# Mutating a minibinder against an unannotated Actinomycetes protein

The target was an unannotated protein from Actinomycetes, possibly just one domain of it.

Target sequence: MAGMRRTAILGVVLLGALSGCGSLPEKSPPAGVDALVVPTPSPDPADFVADPDGNDWFPLDGEPGEVDGIAAVAVATGSTTDWYAEDTSGNVWWLGRDGEWQAGVDGALAGLAMPAQPRVGDGWRRALADGVVDEVATVIALDDETGLLSVEVVSAIDPDLDRVEVYADGDGLVEP

Starting minibinder: MFRRDRDVVVLPVILPDGNLYRLLGFAEDEEEAERIYEEFEEIAERVKEENPDATIRINVYESPFYLPGRYRR

Predicted complex (target, then binder):
């Protein structure tokens, strides 16, 4: 008996589509995230903590370092090294990947790896480096009882790279 | 028991200027998910007409959490 197939779910969706951007849906609620959707090539070091640890959804475990004046952590996964920073609101930024791109170099823009307080429907750009990486994340599920967070990642470069990542509270990424 | 999280329909819209938009729809069964998907197709078509350089997807997820039902077969 699917009597719970109500238009209430649909109603939430359609309200966003009526906004003043013509047919565009409403932007994500901004846990600071919409302001970071257009990454800057040179993020302001004053907005970042000096000893980044990440947040509960994206803890940072790696070698301390610096990217363009911003205190950062180099995280190695296999043969890949990624650079992350933590802003004063606890959001984790992705500043680059060794051998591939770095924010502020050749027009590449940093973005977010993980907001401090992600909510279902939040969205952000992870990075924008022309021809190298252009990924957007959307929180599609969050279960406080299990501590699991599911994030859709969409690649504007290659739809075969689209995926769902699962994160665990306190542990970070558990299903790449 | 907890199967309604299988039915998440997502419409991400990525504009070249860095702006992001998205719609999410939640369905309790496959029939409702199909209806949401069809409505999102209509929205996506209008968005593409007005924003031809946008990247647009419509994705449906069954079991968006780390559960065996998410395992690809």
């Amino acid at each position: 008996m699917a009597g719970m197939r109500r238009t209430a779910i649909l109603g939430v969706v359609l309200l966003g589509a009526l906004s003043g951007c013509g047919s565009l849906p409403e932007k994500s609620p901004p846990a600071g995230v919409d302001a970071l959707v257009v990454p800057t090539p040179s993020p302001d070091p004053a907005d970042f903590v000096a000893d980044p640890d990440g947040n509960d959804w994206f803890p940072l475990d790696g070698e301390p370092g610096e990217v363009d004046g911003i205190a950062a952590v180099a995280v190695a996964t296999g043969s890949t090294t990624d650079w992350y920073a933590e802003d004063t609101s606890g959001n984790v930024w992705w500043l680059g990947r060794d051998g591939e791109w770095q924010a502020g170099v050749d027009g590449a823009l940093a973005g977010l790896a993980m907001p401090a307080q992600p909510r279902v429907g939040d969205g952000w750009r992870r990075a924008l480096a022309d021809g190298v990486v252009d990924e957007v994340a959307t929180v599609i599920a969050l279960d406080d009882e299990t501590g699991l967070l599911s994030v859709e990642v969409v690649s504007a470069i290659d739809p075969d790279l689209d995926r769902v990542e699962v994160y665990a509270d306190g542990d970070g990424l558990v299903e790449p | 028991m907890f199967r309604r999280d299988r039915d998440v329909v997502v419409l991400p819209v990525i504009l070249p200027d860095g702006n992001l938009y998205r719609l999410l729809g939640f369905a309790e069964d496959e029939e409702e998910a199909e209806r949401i998907y069809e409505e999102f197709e209509e929205i996506a078509e209008r968005v593409k007409e007005e924003n031809p350089d946008a990247t647009i997807r419509i994705n449906v997820y069954e079991s968006p959490f780390y559960l065996p039902g998410r395992y690809r077969r």

All structures and binding effects described here were computed, not observed in experiments.

## Pro12Val

Proline 12 to valine: predicted binding improved over the starting design. In the binder's first strand, Pro12 had only grazed target Glu152 and Val154. Valine's contacts were also light but extended to target Val136 and Thr138. Valine suits strands and restores the backbone NH that proline lacks, which may explain the gain. This variant became the parent, the design on which further mutations were made.

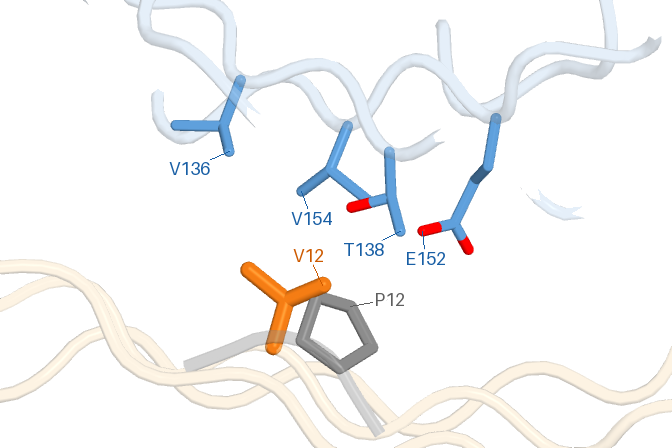
Pro12Val beside target Val136, Thr138, Glu152 and Val154, with the old side chain gray, the new one orange and target residues blue. These views use one predicted model apiece and draw its polar contacts as dashes; the text follows the consensus of the predictions, so the two can differ.

## Arg6Ser, Ile14Val, Arg72Met

Grafting arginine 6 to serine, isoleucine 14 to valine and arginine 72 to methionine onto the parent greatly loosened its predicted grip. Ile14 had packed against target Val136, which the shorter valine hardly reached. Met72 gave up a salt bridge to target Glu175, while position 6 had no stable contact either way. Either loss could have contributed, and the parent was kept.

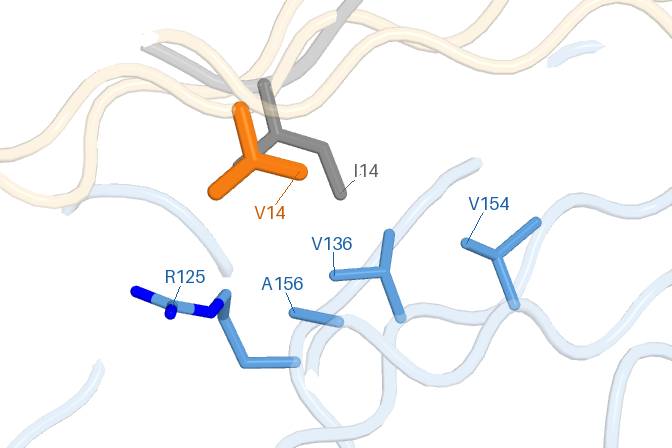
Ile14Val with target Arg125, Val136, Val154 and Ala156.

## Arg22Asp, Leu23Tyr, Glu28Asp

The substitutions arginine 22 to aspartate, leucine 23 to tyrosine and glutamate 28 to aspartate sharply reduced predicted affinity. No reliable binding mode emerged. In the parent's second strand, Arg22 had hydrogen-bonded to target Ser28 and the Gly121 backbone and lain against Asp122, while Leu23 touched target Pro25. A carboxylate near Asp122 might have been repelled, though this variant could not isolate that effect.

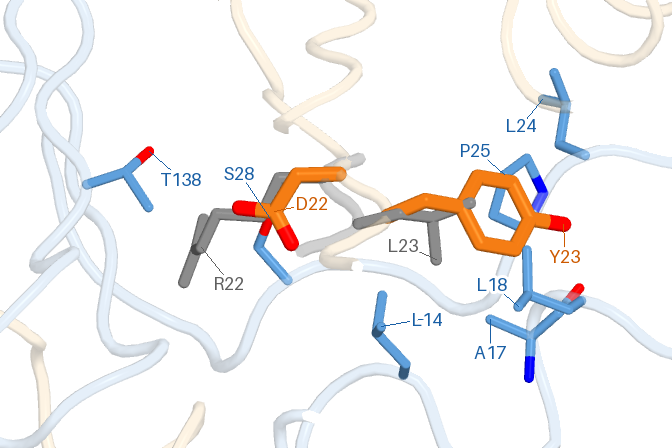
Arg22Asp and Leu23Tyr overlaid on the parent's pose, near target Pro25, Ser28 and Thr138.

## Glu28Arg, Phe40Val, Gly69Ala

Glutamate 28 to arginine, phenylalanine 40 to valine and glycine 69 to alanine: modelled binding deteriorated badly. None of these positions touched the target consistently, before or after, so their contacts did not explain it. The binder moved and lost packing against target Pro25, Ile140 and Asp162. Shrinking Phe40 in the helix may have disturbed its own fold.

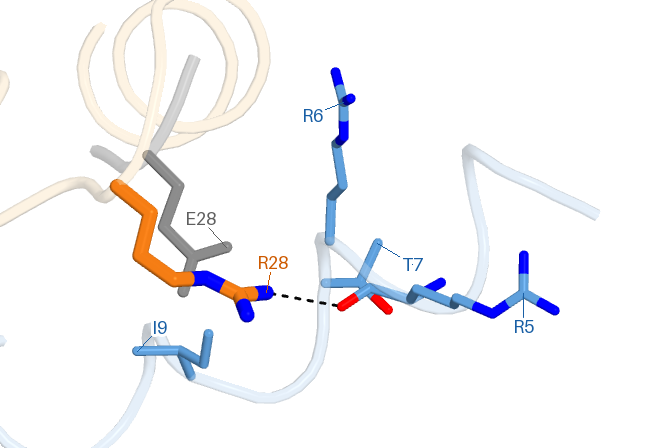
Glu28Arg with target Arg5, Arg6, Thr7 and Ile9.

## Leu20Arg, Phe65Gly, Arg72Glu

Adding leucine 20 to arginine, phenylalanine 65 to glycine and arginine 72 to glutamate left the parent with a much weaker predicted hold. Leu20 had packed on target Trp124 and Val136 and made backbone hydrogen bonds with Ser28; arginine retained only Val136. Gly65 abandoned most of the loop's packing on target Ala141, Leu142 and Asp143, and Glu72 lost the Glu175 salt bridge. Any of these could have been costly.

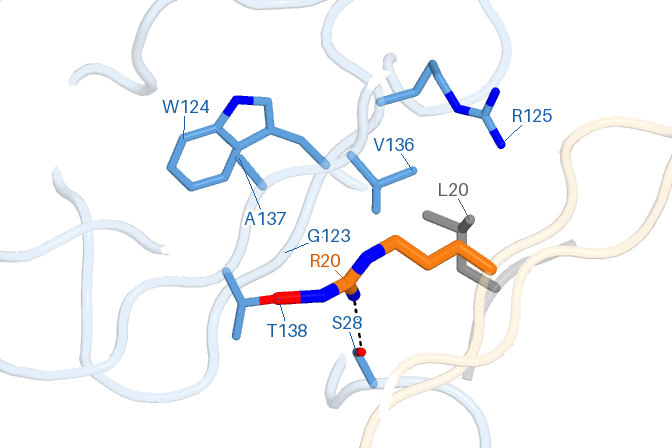
Leu20Arg among target Ser28, Trp124, Arg125 and Val136.

## Leu20Phe, Gly25Val, Arg70Asn

The substitutions leucine 20 to phenylalanine, glycine 25 to valine and arginine 70 to asparagine were roughly neutral for predicted affinity. Phe20 kept target Trp124 and Val136 and added Gly123, but the backbone bonds to Ser28 disappeared. Positions 25 and 70 made no lasting contact in either form. The ring seemed tolerated on this largely nonpolar patch, but the parent stayed.

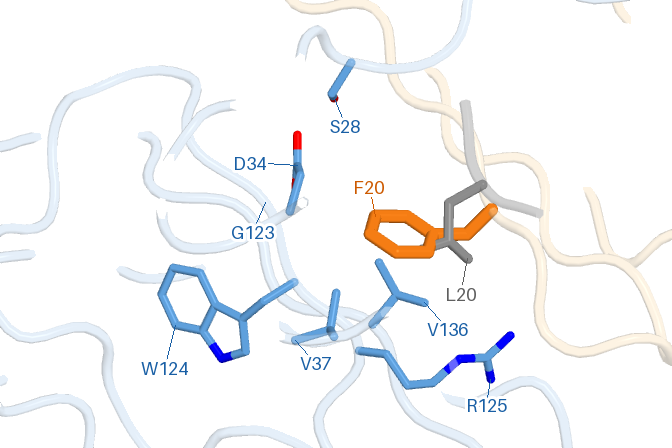
Leu20Phe near target Ser28, Gly123, Trp124 and Val136.

## Leu20Phe, Tyr21Phe, Leu23Met

Leucine 20 to phenylalanine, tyrosine 21 to phenylalanine and leucine 23 to methionine: computed binding improved over the parent. Phe20 spread across target Gly123, Trp124, Arg125 and Val136, and binder Ile14 reached target Ala156 as the pose shifted. Meanwhile, Phe21 lost tyrosine's contacts with target Leu24 through Lys27, and Met23 left Pro25.

That stretch of the target therefore looked dispensable. Phe20 could not take sole credit, since it had also appeared in the preceding, neutral variant. All three mutations were carried forward.

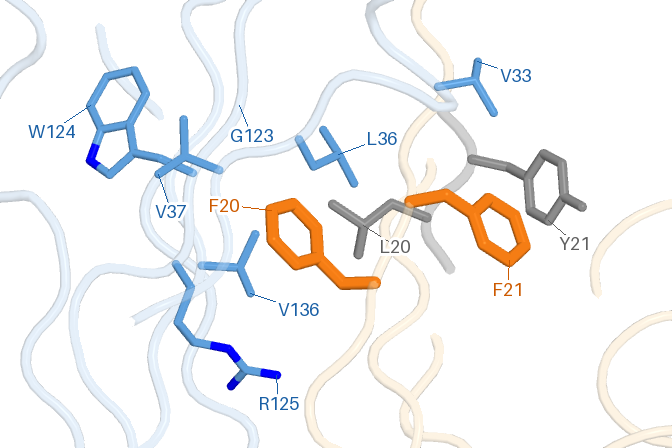
Leu20Phe and Tyr21Phe with target Gly123, Trp124, Arg125 and Val136.

## Arg4Asn, Arg22Lys, Ile36Met

Grafting arginine 4 to asparagine, arginine 22 to lysine and isoleucine 36 to methionine onto the new parent left its predicted grip about the same. Lysine, also long and positive, reproduced arginine's hydrogen bond to the target Gly121 backbone and its packing on Asp122, Gly123 and Thr138, and added Ser28. Asn4 lost only a faint touch on target Asp143, and position 36 stayed unengaged. None was retained.

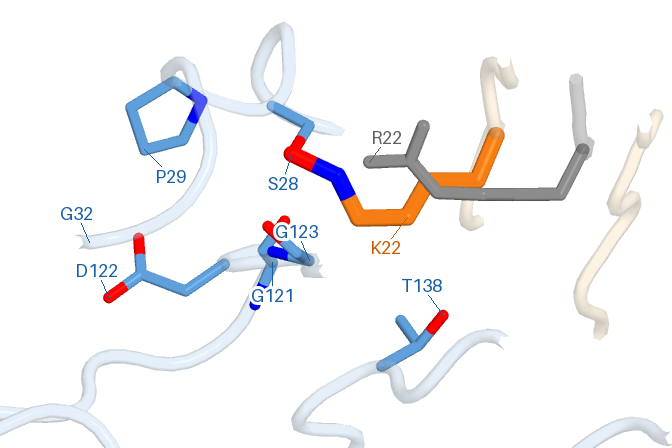
Arg22Lys beside target Ser28, Gly121, Asp122, Gly123 and Thr138.

## Asp7Tyr, Arg22Asn, Ala44Gly

The substitutions aspartate 7 to tyrosine, arginine 22 to asparagine and alanine 44 to glycine enhanced predicted affinity. Asn22 traded arginine's wider contacts for a hydrogen bond to target Thr138. Positions 7 and 44 had no persistent contacts before or after. In the shifted pose, binder Val10 gained packing on target Thr138, and binder Phe26 on target Ala8. A compact amide may have let the strands settle better, although the other mutations could have acted indirectly. This became the parent.

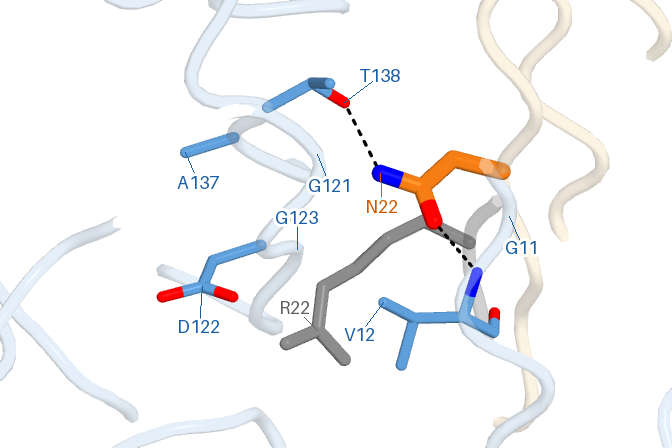
Arg22Asn near target Gly121, Asp122, Gly123 and Thr138.

## Asn51Tyr

Asparagine 51 to tyrosine: predicted binding held steady. Neither side chain at this loop position engaged the target, so the ring apparently had nothing to pack against there. The pose moved, but the parent was kept.

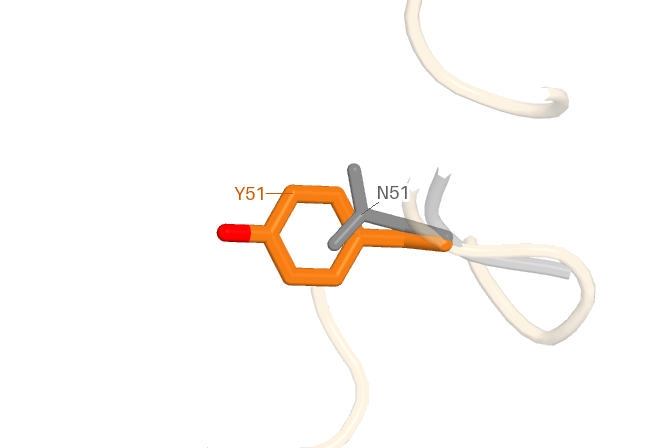
Asn51Tyr with the parent overlaid on the new pose and no target residue close enough to draw.

## Ile14Arg, Asn22Asp, Tyr66Phe

Introducing isoleucine 14 to arginine, asparagine 22 to aspartate and tyrosine 66 to phenylalanine drastically weakened the predicted grip. The variant had no convincing docked arrangement. Ile14 had rested on target Val136 and Ala156, a nonpolar surface probably ill suited to arginine. Asp22 replaced the amide bonded to target Thr138 with a charge, while Tyr66 had not been a steady contact. Both variants carrying Asp22 had now fared very poorly, though always alongside other mutations.

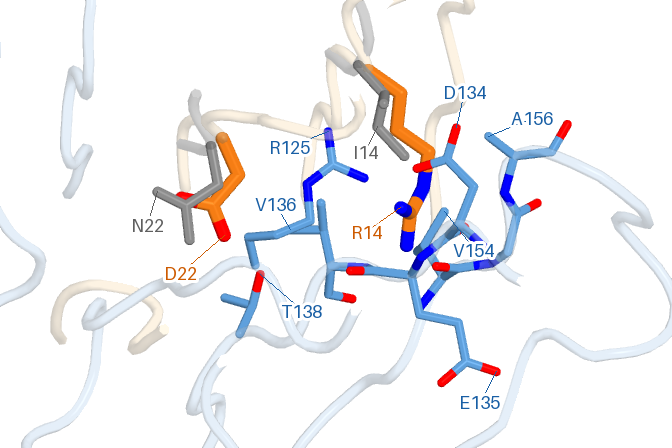
Asn22Asp and Ile14Arg overlaid on the parent's pose, near target Val136, Thr138, Val154 and Ala156.

## Arg4Glu, Asn22Tyr, Leu24Tyr

The substitutions arginine 4 to glutamate, asparagine 22 to tyrosine and leucine 24 to tyrosine greatly reduced expected affinity. Tyr22 swapped the target Thr138 hydrogen bond for bonds to the Gly121 and Gly123 backbone, and Tyr24 bonded to target Thr138 and the Val139 backbone. Position 4 remained free.

However, Leu24's packing and backbone pairing with target Leu10 vanished, as did the contacts of binder Val10 with Thr138 and binder Phe26 with Ala8. The new hydrogen bonds apparently did not compensate.

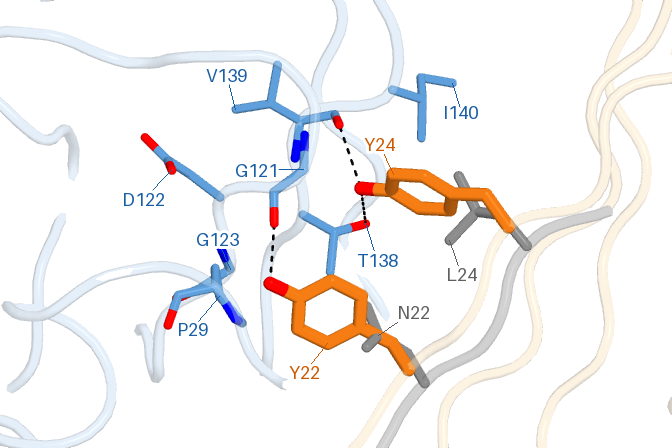
Leu24Tyr and Asn22Tyr with target Gly121, Gly123, Thr138, Val139 and Ile140.

## Met1Ile, Leu24Phe, Val47Ile

Methionine 1 to isoleucine, leucine 24 to phenylalanine and valine 47 to isoleucine: predicted binding fell far below the parent's. Phe24 still touched target Gly121 and Thr138 but lost Leu10, including the backbone pairing, and the same Val10 and Phe26 contacts went again. Positions 1 and 47 had no steady partners. The repeated pattern suggested that a ring at position 24 disrupted this strand pairing.

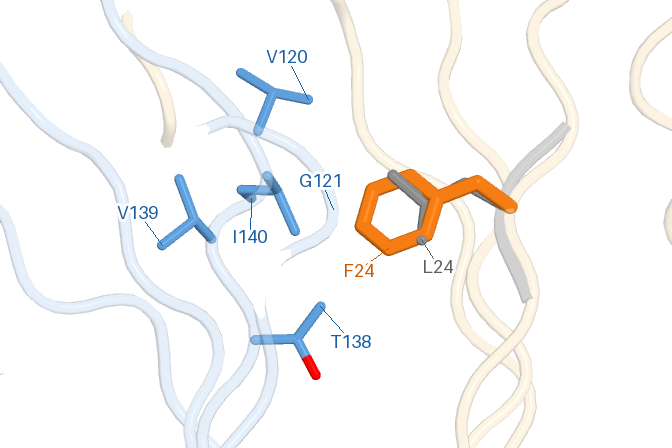
Leu24Phe with the parent overlaid on the new pose, near target Gly121, Thr138 and Ile140.

## Leu15Phe, Glu28Asp, Glu32Lys

Grafting leucine 15 to phenylalanine, glutamate 28 to aspartate and glutamate 32 to lysine onto the parent left its modelled grip essentially unchanged. Position 15 only brushed target Arg125 with either residue, and position 28 stayed uninvolved. Lys32 lost the helix's hydrogen bond to target Thr7, and binder Phe26 left target Ala8, so those contacts seemed expendable. The parent remained.

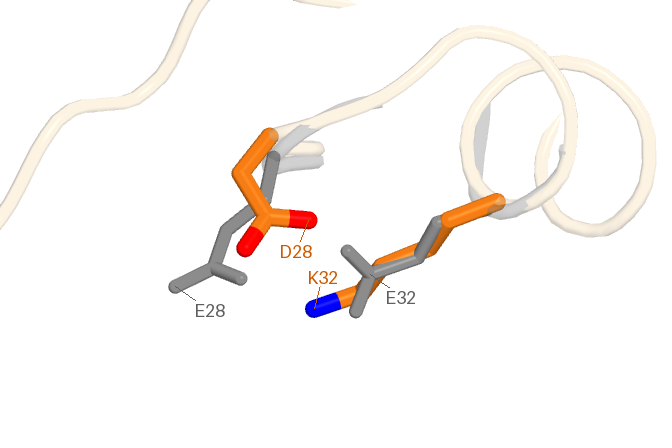
Glu32Lys and Glu28Asp with the parent overlaid on the new pose and no target residue near enough to draw.

## Phe20Leu, Met23Ile, Glu50Trp

The substitutions phenylalanine 20 to leucine, methionine 23 to isoleucine and glutamate 50 to tryptophan reduced predicted affinity. Leu20 kept target Trp124, Arg125 and Val136 but exchanged Gly123 for Leu36. Ile23 lost methionine's packing on target Ile9, and position 50 made no stable contact either way. Binder Val12, Ile14 and Leu24 each lost some packing too, suggesting a poorer overall fit. The mutations were dropped.

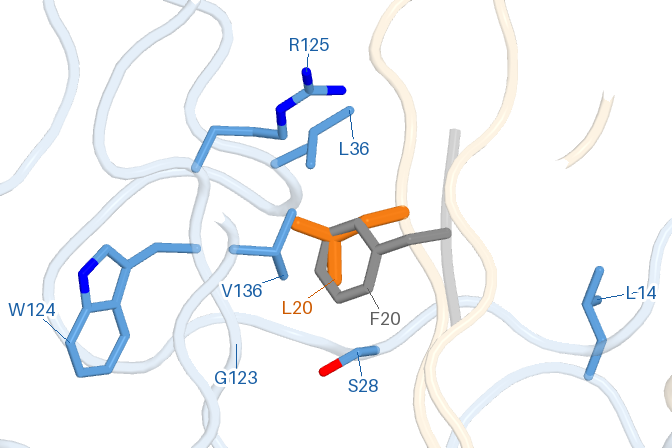
Phe20Leu among target Leu36, Gly123, Trp124, Arg125 and Val136.

## The final design and the target's preferences

The best design carried Tyr7, Val12, Phe20, Phe21, Asn22, Met23 and Gly44. It was predicted to bind far better than the start, with a confidently modelled interface.

Final sequence: MFRRDRYVVVLVVILPDGNFFNMLGFAEDEEEAERIYEEFEEIGERVKEENPDATIRINVYESPFYLPGRYRR

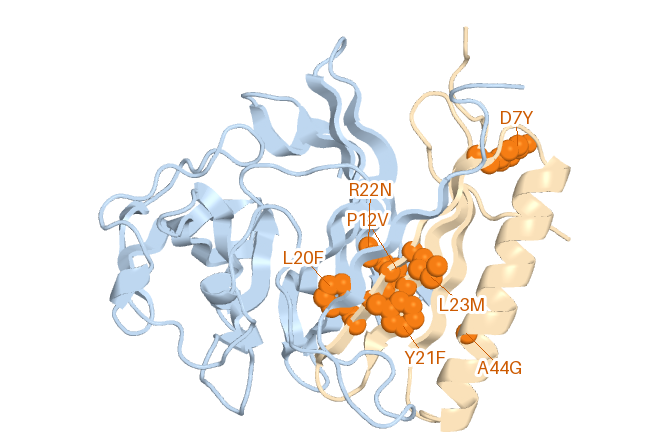
The final complex, with the target pale blue, the binder pale orange and side chains changed from the start as orange spheres.

The predictions favored nonpolar binder strands lying across the target's strands: valines at 10 and 12 and isoleucine at 14 over target Thr138, Val136, Val154 and Ala156, and phenylalanine at 20 against target Trp124 and Arg125. They also favored a small, neutral hydrogen-bonding residue at 22 for target Thr138, methionine at 23 on target Ile9, and leucine at 24 pairing with target Leu10. On the third strand, binder Arg57, Asn59 and Tyr61, never mutated, supplied polar partners for target Asp162 and Glu152, while binder Phe65 packed on target Leu148.

The predictions argued against proline at 12 and, less firmly because the mutations came in groups, against arginine at 14 or 20, a shorter side chain at 14, aspartate or tyrosine at 22, and aromatic rings at 24.